User: A loop tryptophan stands out in the site on this target, a Rap1a immunity protein domain-containing protein from Pseudomonadota.

Target: MRRVALICMLSASVASQAQEVRTWHFSGADLIAAMEGKMPSEIRDASLGRQFSSAYAQAYVSGIADQTQGTVWCTRTGVLPHELKDRVHSYLTALPDSRLKTNAGPLVGEALARSFPCR

Starting minibinder: DDADYDLKFLPYFFRYADRAFSNLIKKIEEKKKKSGGDDGDDADEQIRAIRRQMAKFMAKEIRARLAARARS

The predicted pose of the binder on its target:
Amino acid sequence: MRRVALICMLSASVASQAQEVRTWHFSGADLIAAMEGKMPSEIRDASLGRQFSSAYAQAYVSGIADQTQGTVWCTRTGVLPHELKDRVHSYLTALPDSRLKTNAGPLVGEALARSFPCR
Amino acid sequence: DDADYDLKFLPYFFRYADRAFSNLIKKIEEKKKKSGGDDGDDADEQIRAIRRQMAKFMAKEIRARLAARARS
Repeated sequence: MRRVALICMLSASVASQAQEVRTWHFSGADLIAAMEGKMPSEIRDASLGRQFSSAYAQAYVSGIADQTQGTVWCTRTGVLPHELKDRVHSYLTALPDSRLKTNAGPLVGEALARSFPCR
Repeated sequence: DDADYDLKFLPYFFRYADRAFSNLIKKIEEKKKKSGGDDGDDADEQIRAIRRQMAKFMAKEIRARLAARARS
């Protein structure tokens, strides 16, 4: 099956989406939870568990941002890491649940493109 | 222009994640040192838990992206 990545369609096709639902992926909903310090944790100390969760979310957002800077989203002066995370959180929390069940990566790209368009 | 989930993400993500979690582990070790080492077993267990959690989610991320690549 040929899968063409349509930037504006996070679920490229029904067949592709059905396959991804059967395989674990880090979803938009999972990223929201991680940003809020609520990522499931084996770490017994609640404060460390929250720190792990927040750090994971920040690393995820920063990774997408670095991967896509200059193509999906743009900045000349830079953007603070916590500002990237805040803009992504605001965007994701406004999405319907059906969108939030899809992979977080493309959703982060959408959020950054909306806040920091290249043109 | 490709906003799709692909393998190029992994080096960026791992770089940020490694730095952040190393700093978290370092803070635990510094706290253990200031406590005179009395909490050594508990601090060591927490460090092991952090490393297990890192490995667990990094492996899941790798598997998810490899599965997506195999379908394209």

How do they meet?

Expert: The binder's first helix lies along the target's helical surface, while its second reaches the target's loops, including that tryptophan, W24. All structures and outcomes here are computed, not measured.

User: Would the D4Y/F13M/E45W candidate outcompete the starting design?

Expert: No, it is predicted to lose. Binder Y4 gains contact with target T68, but W45 trades a salt bridge to target R44 for packing. Binder M13 meets target Y56, A59 and Y60, as phenylalanine does. Losing the ring or the charge pair could be responsible.

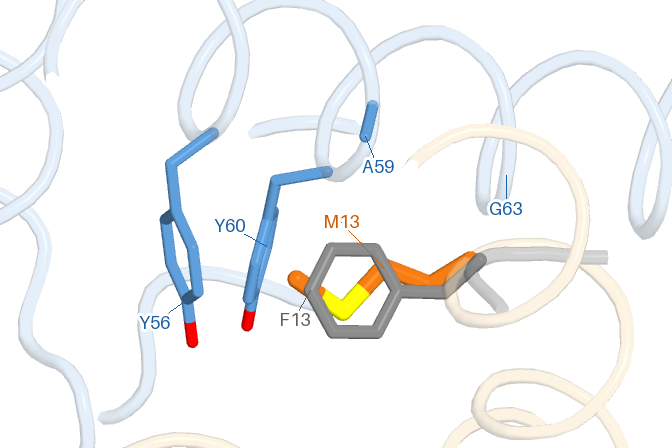
F13M beside target Y56, A59 and Y60, with the old side chain gray, the new orange and target residues blue. These views use one predicted model apiece and draw its polar contacts as dashes; the description keeps to bonds found in a majority of the models.

User: Does Q53S raise, lower or preserve binding?

Expert: It preserves predicted binding. Glutamine hydrogen-bonds to the target backbone at P40 and E42. Serine keeps the E42 bond and contact with target F52, which may suffice. The starting design stays.

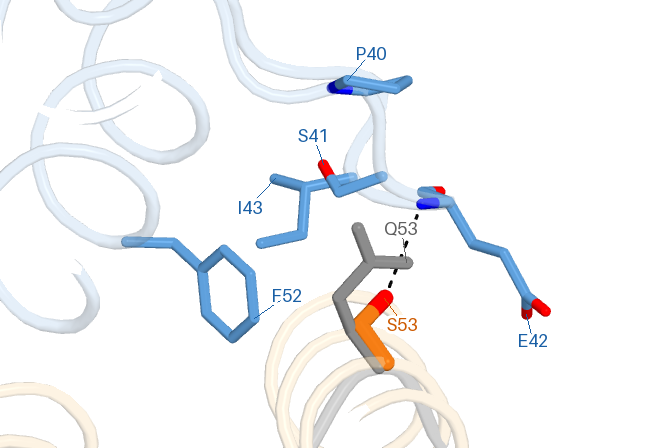
Q53S beside target P40, E42 and F52.

User: Is binding preserved, improved or reduced following K8A/I50L/A64S?

Expert: Improved, by prediction, making this the current lead. Binder S64 adds a hydrogen bond to target W24's backbone. Binder L50 shifts from target I43 to L48 while keeping F52, and binder A8 largely lets go of target Q67. No replacement can take sole credit.

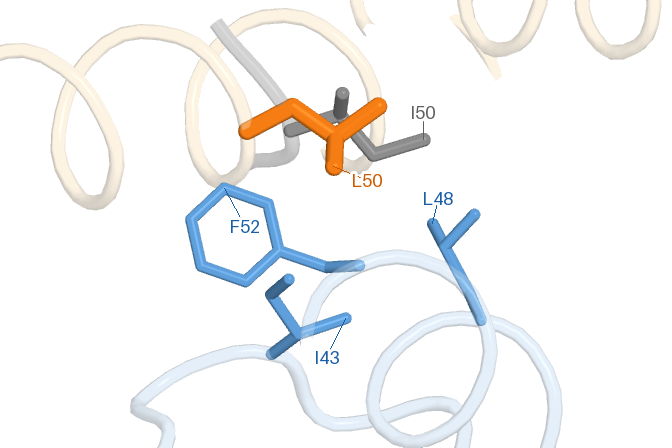
I50L among target I43, L48 and F52.

User: Would M54F outcompete the current lead?

Expert: Plausibly not; they look evenly matched in the predictions. Either side chain rests against target F52, so the ring seems to add little. Methionine stays.

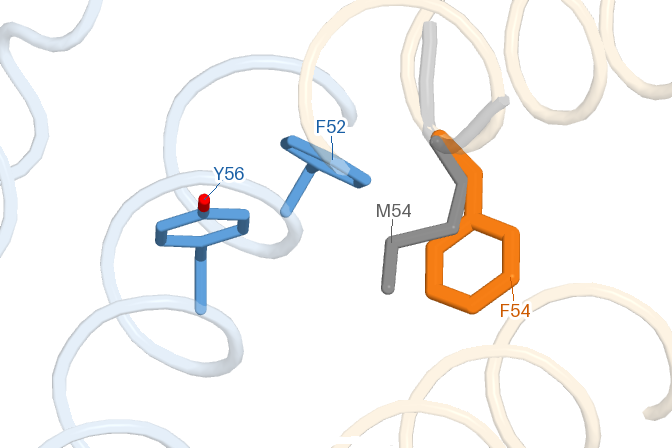
M54F near target F52 and Y56.

User: Indicate whether R52N/K60L/R65S raises, lowers or preserves binding.

Expert: It lowers predicted binding. R65S removes a hydrogen bond to target Y60, and R52N a marginal contact with target E42. Binder L60 still touches target W24. The lost bond may matter, though each replacement also removes a positive charge.

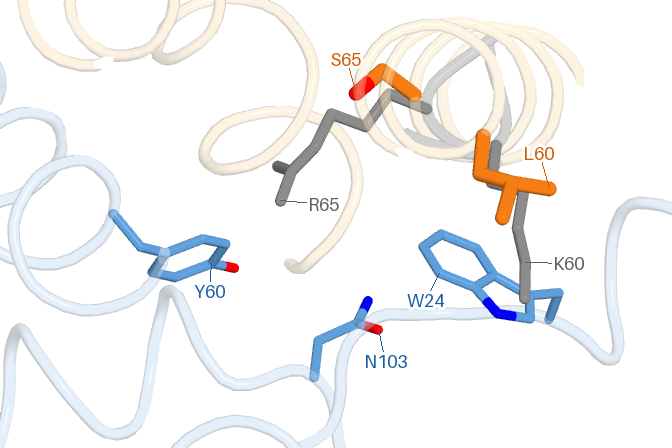
K60L and R65S near target W24 and Y60.

User: Is binding preserved, improved or reduced after F57H?

Expert: Preserved, as modelled. Histidine keeps phenylalanine's contacts with target M39 and Y56 and adds F52, while binder Q53 loses its bond to target P40. A more polar ring seems tolerated, but is not adopted.

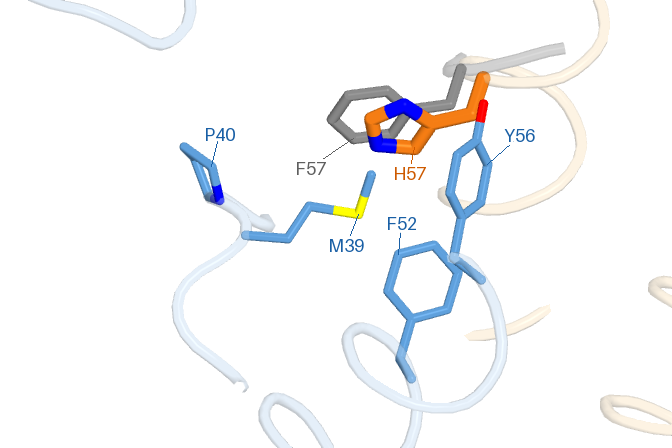
F57H among target M39, F52 and Y56.

User: Would Q53M beat the current lead?

Expert: Plausibly not; a tie is predicted, so glutamine stays. Methionine gives up the backbone hydrogen bonds but lies against target S41, E42, I43 and F52. Packing may compensate for the lost bonds.

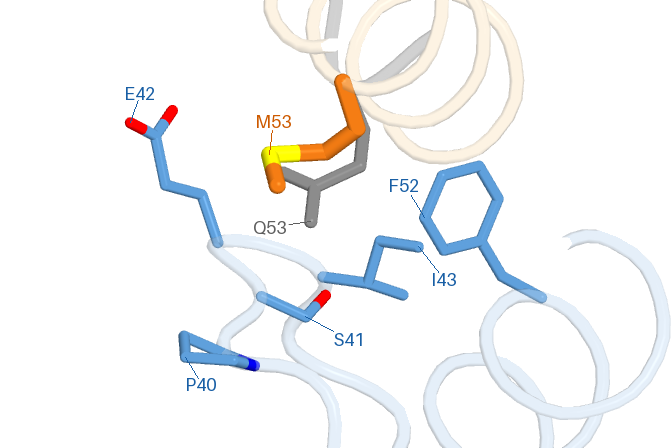
Q53M beside target S41, E42, I43 and F52.

User: Does F21L raise, lower or preserve binding?

Expert: It raises predicted binding and joins the current lead. Phenylalanine touches target F52, whereas leucine makes no lasting target contact. Binder L24 meanwhile shifts from target Q51 to F52. Perhaps the smaller side chain lets its neighbor settle better.

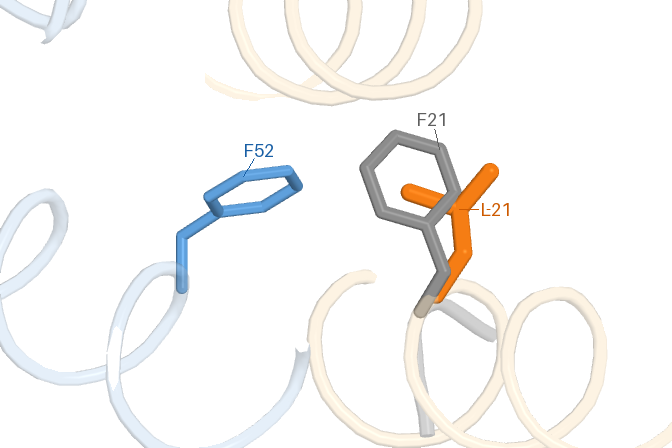
F21L near target F52.

User: With L21 in the binder, is binding preserved, improved or reduced following F57H?

Expert: Preserved again, by prediction. Histidine adds target F52 to the existing M39 and Y56 contacts without evident benefit, so phenylalanine stays.

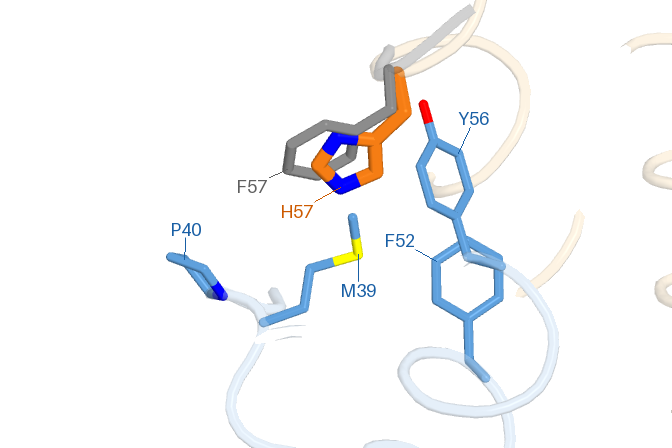
F57H beside target M39, P40, F52 and Y56.

User: Would A67E outcompete the current lead?

Expert: Plausibly not; their computed binding is similar. Both alanine and glutamate touch target T23, and the added charge finds no apparent partner. Alanine stays.

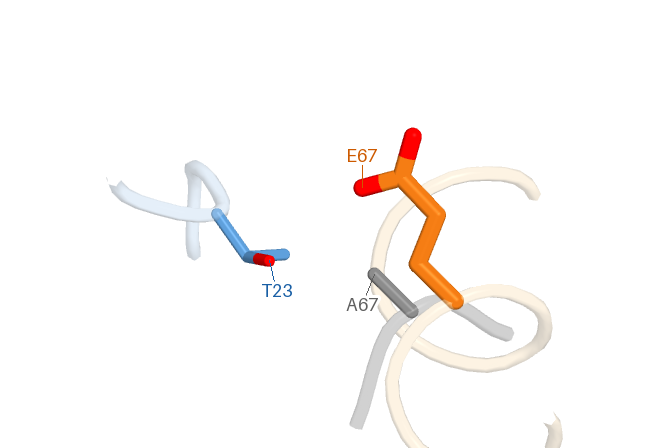
A67E beside target T23.

User: Indicate whether Y16E/E61V/S64I raises, lowers or preserves binding.

Expert: It lowers expected binding. Binder Y16 hydrogen-bonds to target D66, whereas glutamate puts a like charge beside it. S64I loses the bond to target W24's backbone, although binder I64 and V61 gain packing on that loop. Repulsion is a plausible cause, but this candidate does not isolate it.

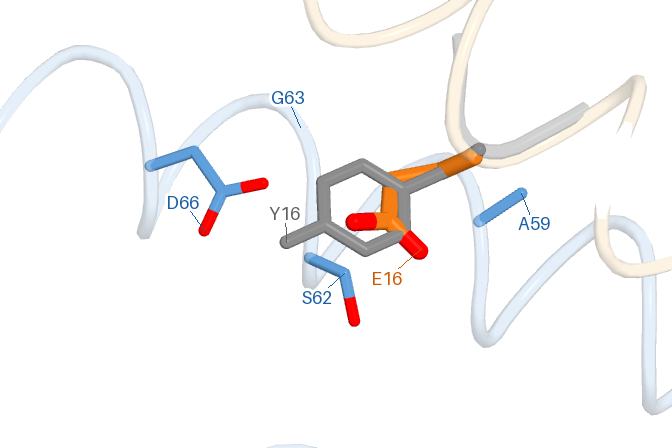
Y16E beside target A59, S62 and D66.

User: Is binding preserved, improved or reduced following Y5F/A8S/S64A?

Expert: Preserved, as computed, so the current lead stands. Binder F5 gains packing and a backbone hydrogen bond at target Q67, to which binder S8 also bonds. S64A loses the bond to target W24 but keeps touching it. Gains and losses may cancel.

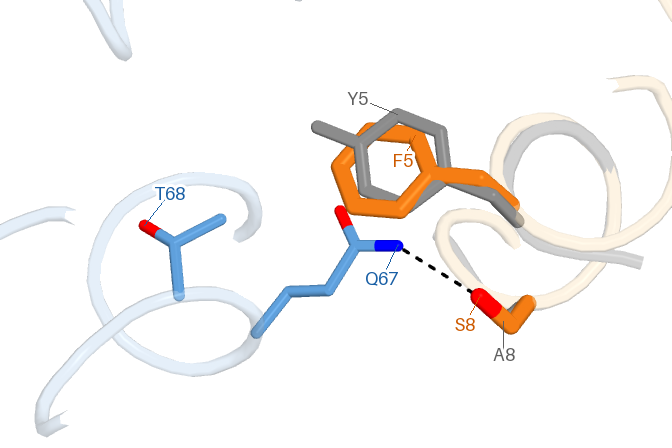
Y5F and A8S near target Q67 and T68.

User: Would the Q53R/K60L/R71S candidate outcompete the current lead?

Expert: No, it is predicted to lose by a wide margin. Binder R53 keeps the backbone bond to target P40 but not E42, and binder K56 loses its salt bridge to that glutamate. Binder L60 still meets target W24, while R71S removes only a faint contact with target T23. Disturbance around target E42 may contribute, but the replacements cannot be separated.

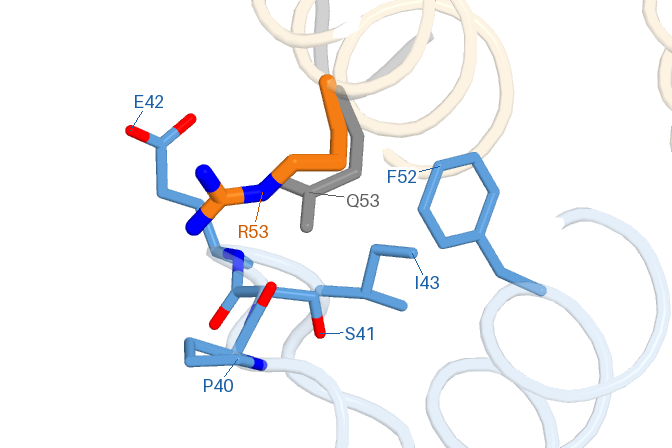
Q53R beside target P40, S41, E42 and F52.

User: Does Y5E/A8T/K60V raise, lower or preserve binding?

Expert: It lowers modelled binding. Binder E5 and T8 gain hydrogen bonds with target Q67, and binder V60 touches target H25 as well as W24. However, binder S64 loses both its bond and its packing with W24, which may outweigh those gains.

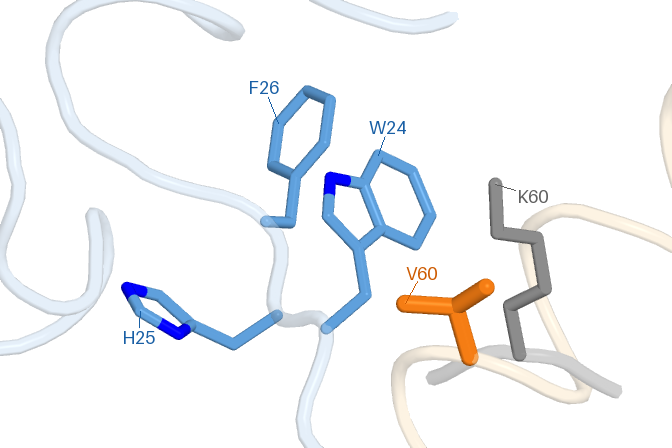
K60V beside target W24, H25 and F26.

User: Is binding preserved, improved or reduced by Q53S in the current lead?

Expert: Preserved, in the prediction. This time serine loses the backbone bonds to target P40 and E42 while still touching F52, suggesting those bonds are dispensable. Glutamine stays.

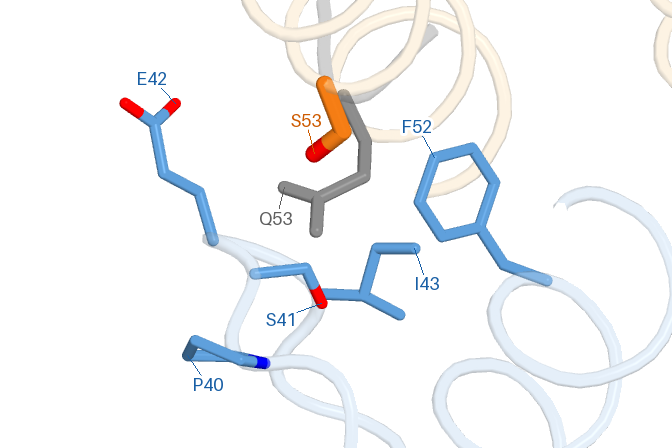
Q53S near target P40, E42, I43 and F52.

User: Would E61R outcompete the current lead?

Expert: No, it is expected to lose heavily. Both side chains only graze the target, so direct contacts explain little. Elsewhere, binder Q53 and R65 lose hydrogen bonds to target P40 and Y60, respectively, and binder K60 leaves target W24. Reversing the charge near binder K60 and R65 may unsettle these positive neighbors.

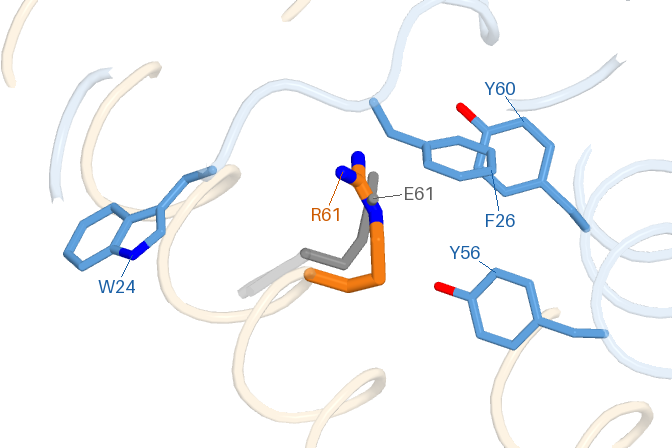
E61R near target W24, F26, Y56 and Y60.

User: Which design is best overall?

Expert: The one carrying K8A/F21L/I50L/A64S. It is predicted to bind far better than the start, with a confidently modelled interface.

Sequence: DDADYDLAFLPYFFRYADRALSNLIKKIEEKKKKSGGDDGDDADEQIRALRRQMAKFMAKEIRSRLAARARS

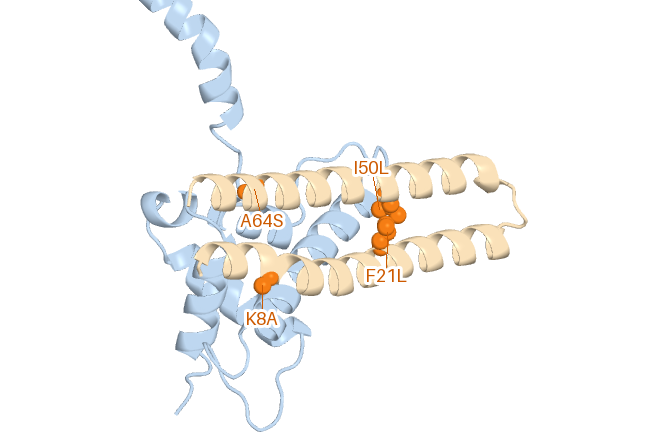
The final complex, with the target pale blue, the binder pale orange and side chains that differ from the start as orange spheres.

User: What does this target want from a binder?

Expert: The predictions favor hydrophobic packing bordered by polar contacts. The binder's aromatic F9, Y12, F13 and Y16 cover the target helix from Y56 to Q67, with the Y16 hydroxyl bonding to target D66. Nonpolar binder L24, L50 and M54 surround target F52, and nearby binder position 21 does better with leucine than phenylalanine.

At target W24, the favored arrangement has binder K60 packing and a small residue at binder position 64, where serine can bond to the target backbone. Binder R65 bonds to target Y60, while binder R52 and K56 pair with target E42. Binder position 53 accepts glutamine, serine or methionine, 54 methionine or phenylalanine, and 57 phenylalanine or histidine.

The predictions most clearly disfavor arginine in place of binder E61. They also caution against an acidic residue facing target D66 and against replacing binder K60, though that evidence comes only from combined replacements.